The target was a bacterial HepT-like domain-containing protein.

Target sequence: MNGRYLTLAGRIRRDLKDLETVVQRSQDIWKQYETSQNDQFLDAVALNLHSFYTGIERILESIAEISDGYQPTGKSWHRELLLQLASEVSGIRPPVLSDSLLKALDQYRGFRHVVRNIYTFRLEANQISPLIDQLSTTYQNCQIELLQFADFLEETGTST

Starting minibinder sequence: MSGMTREEKIKLLLSLLFAKFGEAFAKGMADHDFTDEEIDDVIEDLSEDEELLAKALEIEKEHY

Modelled complex:
Amino acid sequence: MNGRYLTLAGRIRRDLKDLETVVQRSQDIWKQYETSQNDQFLDAVALNLHSFYTGIERILESIAEISDGYQPTGKSWHRELLLQLASEVSGIRPPVLSDSLLKALDQYRGFRHVVRNIYTFRLEANQISPLIDQLSTTYQNCQIELLQFADFLEETGTST
Amino acid sequence: MSGMTREEKIKLLLSLLFAKFGEAFAKGMADHDFTDEEIDDVIEDLSEDEELLAKALEIEKEHY
């Protein structure tokens, strides 16, 4: 019985459920932008996209810490975390992320990085719309792949 | 890449944004008054992807 694996599996499931609210809020606010053409909603969408990626990243950090015993450090650690979890750790765990989900998540990581590091007054709708258009699909793929990993943790945690 | 002018860095930055997020994204950023720190930070992050950097350099030749 590995109590840390079982606890991590529960956290993954709960955090994914909480992120459903962030995804829904992002899409509701985007609909308000589309209806009103009020650019004030664009900042709110961007904030929720930032929160979406930050929430996924927290799950991935927990997996790296508990399953691998290692998290990347340094300036590029956000990108290196994605790469680490897309790789198998032989004898320890399968890949957590597929290559396609890695690429999809890196769009949100990159967007967050640009927004945090470039001082901008206002984002334009055409800069946000590709991210919001793919958000539901990306979140659904996060659910599929992270819940599969939570199942792996539970199976491994009860067998040891 | 040592000794790049600010103008050369801005062209590379916009080309990386184009390669990563598309032409409309890069055009939306083209008139932004970038600080040196903003330029360096985003170039460093995006350039770690060697395939993206290769695409960006081709875009730079055609568009900038």

All structures and binding outcomes described here were predicted by computer rather than measured.

The first design carried F25Q. In the starting binder, which served as the template, F25 of helix 2 lay against target F111, V114 and Q127, with a backbone hydrogen bond to Q127. As long as F25Q was included, the binder was expected to underperform the template. No reliable complex emerged, and polar glutamine probably made a poor cover for the hydrophobic F111 and V114.

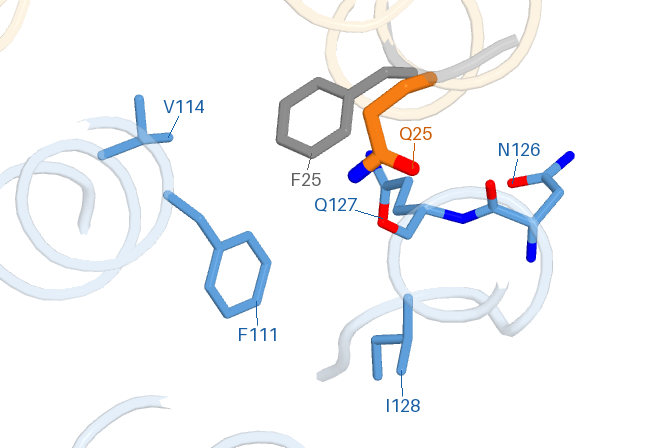
F25Q overlaid on the template pose, with the old side chain gray, the new one orange, and target residues including F111, V114 and Q127 blue. These views use one predicted model apiece and draw its polar contacts as dashes; a bond that most other predictions lack is treated as absent in the text.

K20R altered a helix 1 lysine that formed a salt bridge with target D106 and both touched and hydrogen-bonded to Q107. Taken alone, it was predicted to bind less tightly than the template. The variant could not be placed with confidence. Since arginine kept the positive charge, charge alone seemed insufficient here.

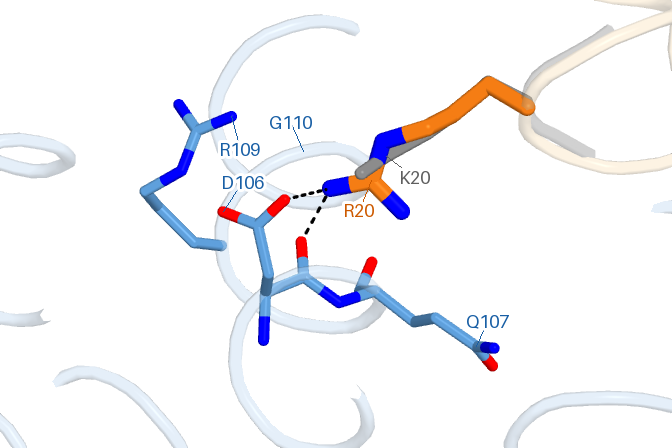
K20R beside target D106, Q107 and R109.

D45K reversed the charge of a helix 3 aspartate that paired with target R109 and rested on H113. Computed affinity was reduced. The binding geometry was uncertain, but the substitution presumably replaced attraction to R109 with repulsion.

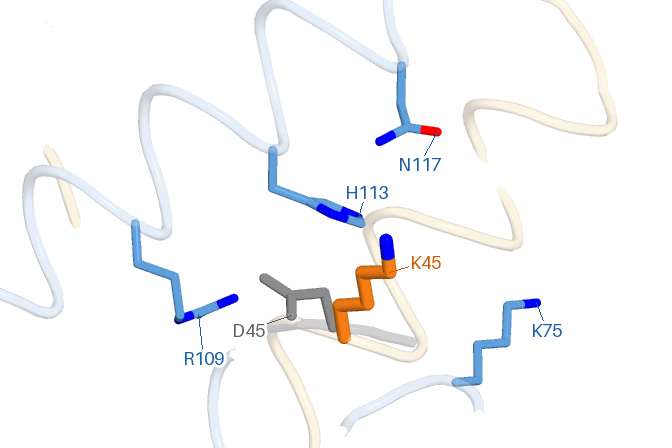
D45K overlaid on the template pose near target K75, R109 and H113.

F21M replaced a helix 1 phenylalanine that covered target G110 and F111. With methionine in place, the binder was predicted to fall short of the template. No dependable pose was found. Glycine leaves the target's backbone exposed, and a flat ring may have suited that surface better than a flexible chain.

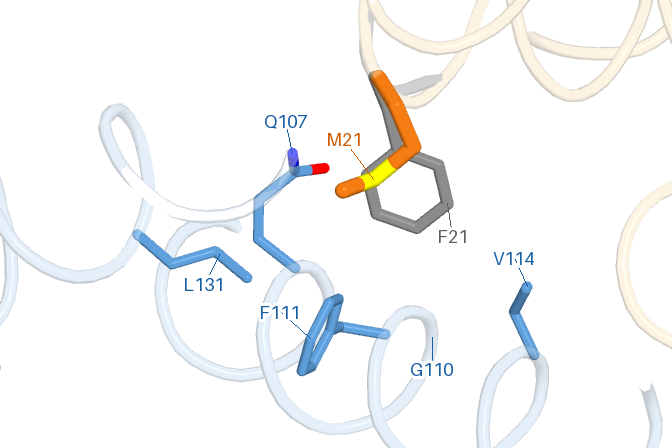
F21M overlaid on the template pose near target G110, F111 and V114.

D45A trimmed the binder's partner for target R109 and H113 to a methyl group. On its own, it gave weaker modelled binding. Although the pose was unresolved, this suggested that losing the carboxylate was costly even without added repulsion.

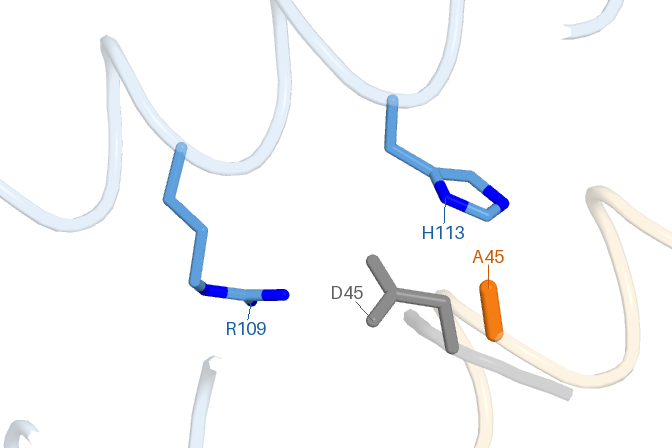
D45A beside target R109 and H113.

F21L exchanged the binder's ring over target G110 and F111 for a branched aliphatic side chain. Predicted affinity fell. There was again no trustworthy complex, and hydrophobicity apparently could not stand in for a broad aromatic face.

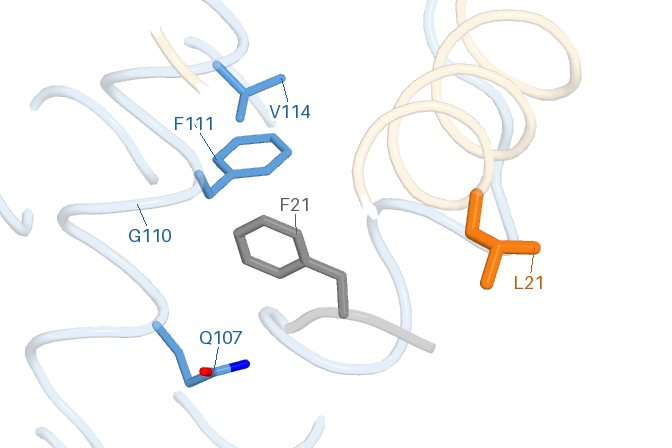
F21L overlaid on the template pose near target Q107, G110 and F111.

D45S put a small hydroxyl side chain where the binder's aspartate had met target R109 and H113. While it carried serine, the binder was expected to trail the template. Its placement remained uncertain, but a neutral polar group seemed no replacement for the salt bridge.

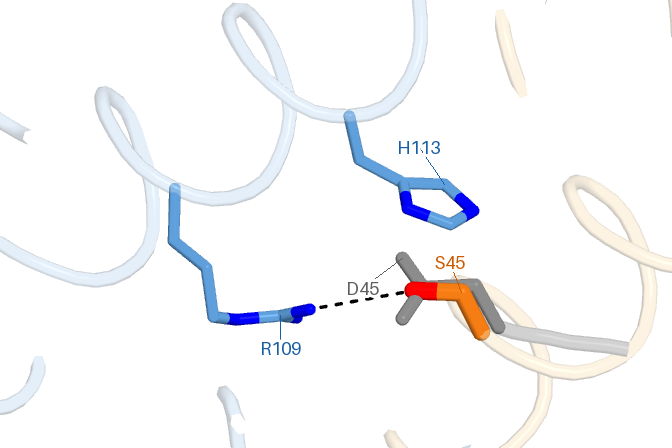
D45S with target R109 and H113.

G28T added a side chain in helix 2, where glycine only grazed target E124 and Q127. By itself, the variant was predicted to bind about as tightly as the template, and it was not retained. Threonine touched E124 and hydrogen-bonded to Q127, while binder F25 lost its backbone hydrogen bond to Q127. Gain and loss may have cancelled.

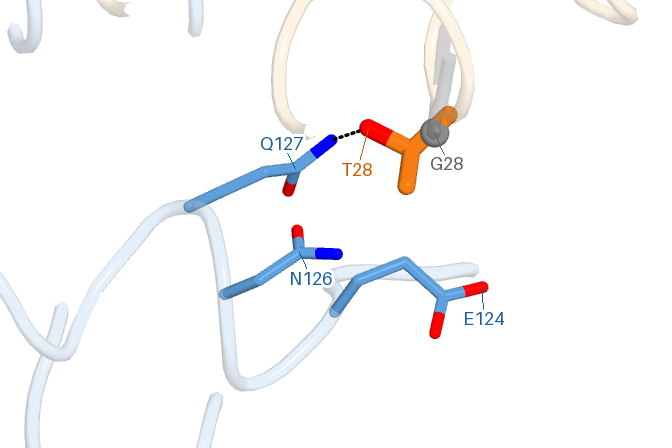
G28T beside target E124, N126 and Q127.

F25S removed the binder's ring from its seat on target F111, V114 and Q127. Modelled affinity dropped. Like glutamine, serine yielded no convincing pose, consistent with this patch needing a large nonpolar partner.

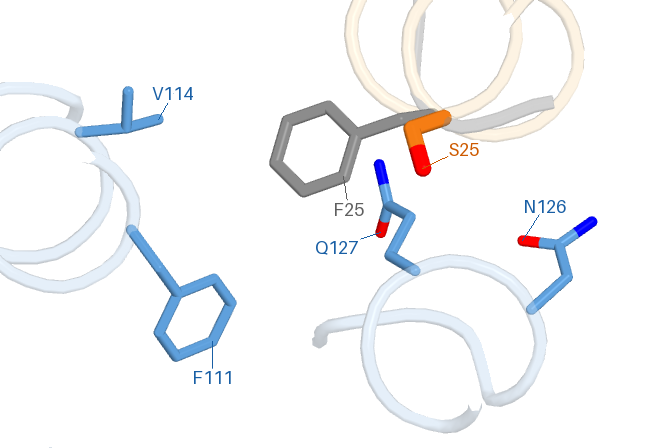
F25S overlaid on the template pose near target F111, V114 and Q127.

V42I lengthened a helix 3 valine that leaned on target I118. With isoleucine included, the binder was predicted to outbind the template, and this design became the new template. I42 now met target V114 instead, as did binder L17. The extra carbon probably allowed a snugger fit around that hydrophobic residue.

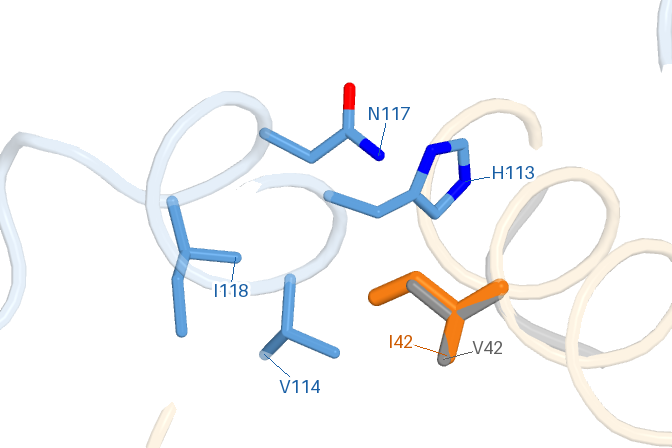
V42I beside target H113, V114 and I118.

K20Q was made in this template, where the lysine paired with target D106, met Q107 through packing and a backbone hydrogen bond, and lay near the like-charged R109. Taken alone, it was predicted to loosen binding. Glutamine hydrogen-bonded to the side chain and backbone of D106 and kept the backbone bond to Q107. Binder E38 gained a hydrogen bond to the backbone of target Y119, and binder D49 and E51 formed salt bridges with target R79 and K103, respectively. These apparently did not offset the losses, which included the contact of binder L17 with target V114.

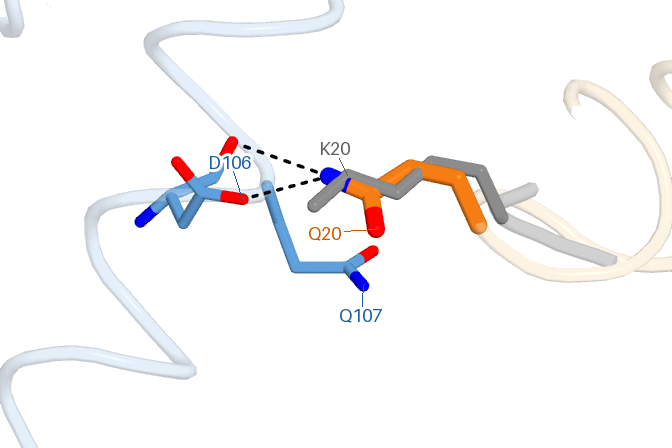
K20Q beside target D106 and Q107.

H32L changed a binder loop histidine that rested against target I118 and F121. Computed affinity was essentially unchanged, and the template stood. Leucine merely brushed I118, while binder E48 gained a salt bridge with target R79, which may have compensated for the lost packing.

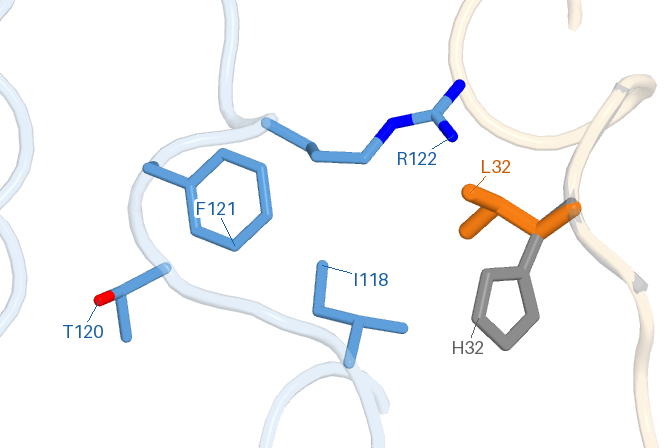
H32L beside target I118, T120 and F121.

A24L enlarged a helix 2 alanine that sat against target N126. As long as leucine was present, the binder was expected to fall far below the template. No credible pose was obtained. A bulky nonpolar group may have been hard to accommodate against the polar asparagine.

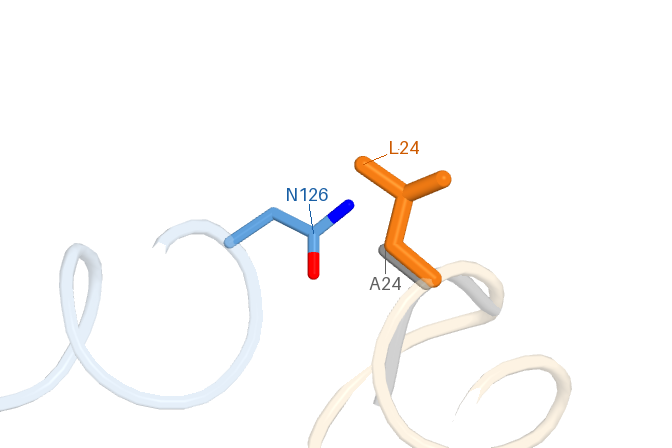
A24L overlaid on the template pose near target N126.

K20Y placed a phenol where the binder's lysine engaged target D106 and Q107, close to R109. On its own, the variant was predicted to bind about as well as the template, and lysine was kept. Tyrosine hydrogen-bonded to D106 and preserved the backbone bond to Q107. The salt bridges of binder D49 and E51 appeared again, while binder H32 and E38 lost contact with target F121 and N117, respectively. A positive charge thus seemed dispensable, although the contacts did not clearly explain why tyrosine fared better than glutamine.

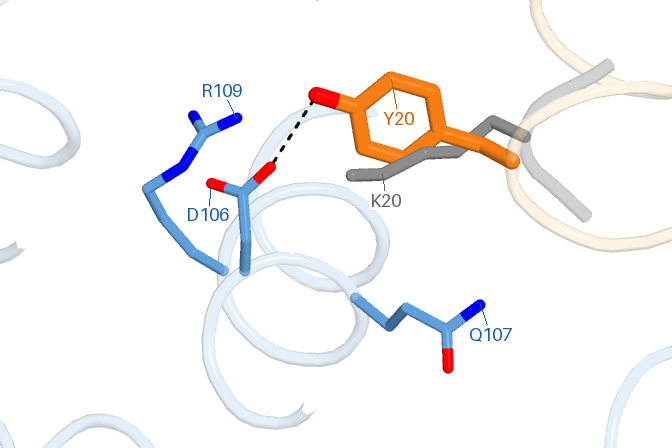
K20Y beside target D106, Q107 and R109.

A24N introduced an amide at the binder alanine facing target N126. Predicted affinity stayed about level, and the substitution was not carried forward. Asparagine kept the contact with N126. Because it is close to leucine in size, the difference between them probably lay in polarity or shape.

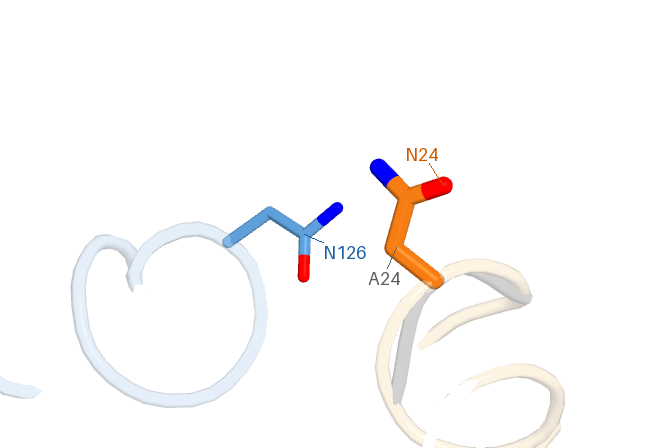
A24N beside target N126.

F21W expanded the helix 1 ring that, in this template, covered target Q107, G110 and F111. With tryptophan included, the binder was predicted to outbind the template by a wide margin, and the design took its place. W21 kept those contacts, reached V114 and hydrogen-bonded to Q107. Elsewhere, binder H32 gained a hydrogen bond to the backbone of target T120, binder F34 met target F121, and binder D41 paired with target R116. Binder K20 lost its backbone bond to Q107 but no longer lay near R109, and binder F25 gave up V114. Given the methionine and leucine results, the likely advantage was a broader aromatic face that could also donate a hydrogen bond.

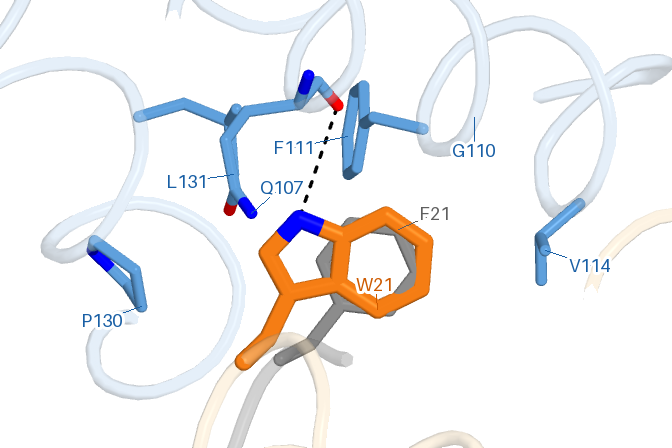
F21W beside target Q107, G110, F111 and V114.

L17F altered a helix 1 leucine that now made only glancing contact with target V114. As the sole change to the template, it was predicted to weaken binding greatly. The complex could not be modelled reliably. With binder W21 and I42 already against V114, there may have been no room for another ring.

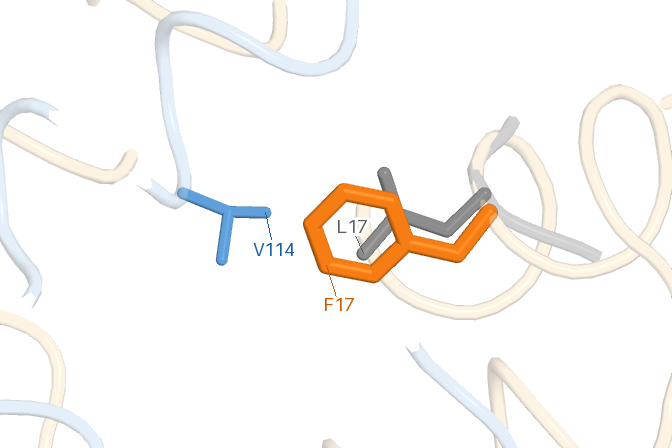
L17F beside target V114.

H32K replaced the binder's loop histidine, which now lay against target T120 and F121 and hydrogen-bonded to the T120 backbone. Computed affinity was about the same, so histidine stayed. Lysine bonded to the backbone of target R122 instead. Binder K20 regained its backbone bond to target Q107, binder W21 reached target P130, and binder M29 shifted from target F121 to I118, while binder D41 lost its salt bridge with target R116. These exchanges appeared to balance.

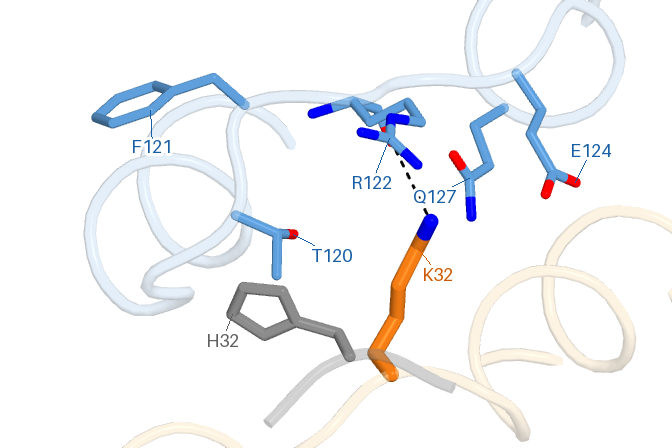
H32K beside target T120, F121 and R122.

The best design overall combined V42I and F21W. It had a confidently modelled interface and was predicted to bind far better than the starting binder.

Final sequence: MSGMTREEKIKLLLSLLFAKWGEAFAKGMADHDFTDEEIDDIIEDLSEDEELLAKALEIEKEHY

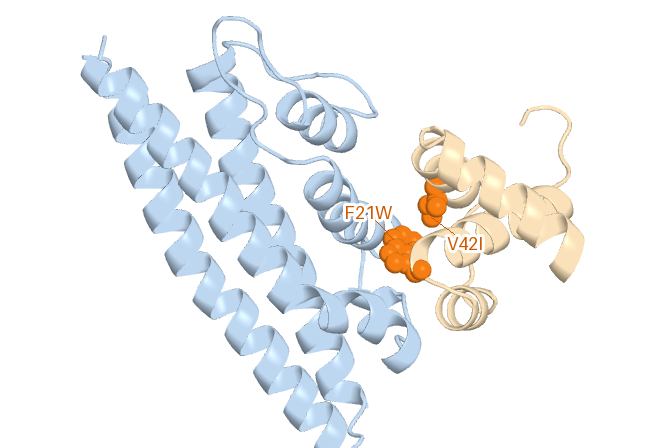
The final complex, with the target pale blue, the binder pale orange, and the substituted side chains W21 and I42 as orange spheres.

For this target, the predictions favored a binder that covered G110, F111 and V114 with well-fitted hydrophobic groups: tryptophan at binder position 21, phenylalanine at 25 and isoleucine at 42. Beside this core, they favored aspartate at 45 to pair with target R109, and lysine or tyrosine at 20 to engage target D106. The edges of the binder's interface were more permissive, accepting alanine or asparagine at 24, glycine or threonine at 28, and histidine, leucine or lysine at 32. The predictions argued against aliphatic side chains at 21, polar ones at 25, loss or reversal of the charge at 45, and arginine or glutamine at 20. Added nonpolar bulk was especially disfavored as leucine at 24 or phenylalanine at 17.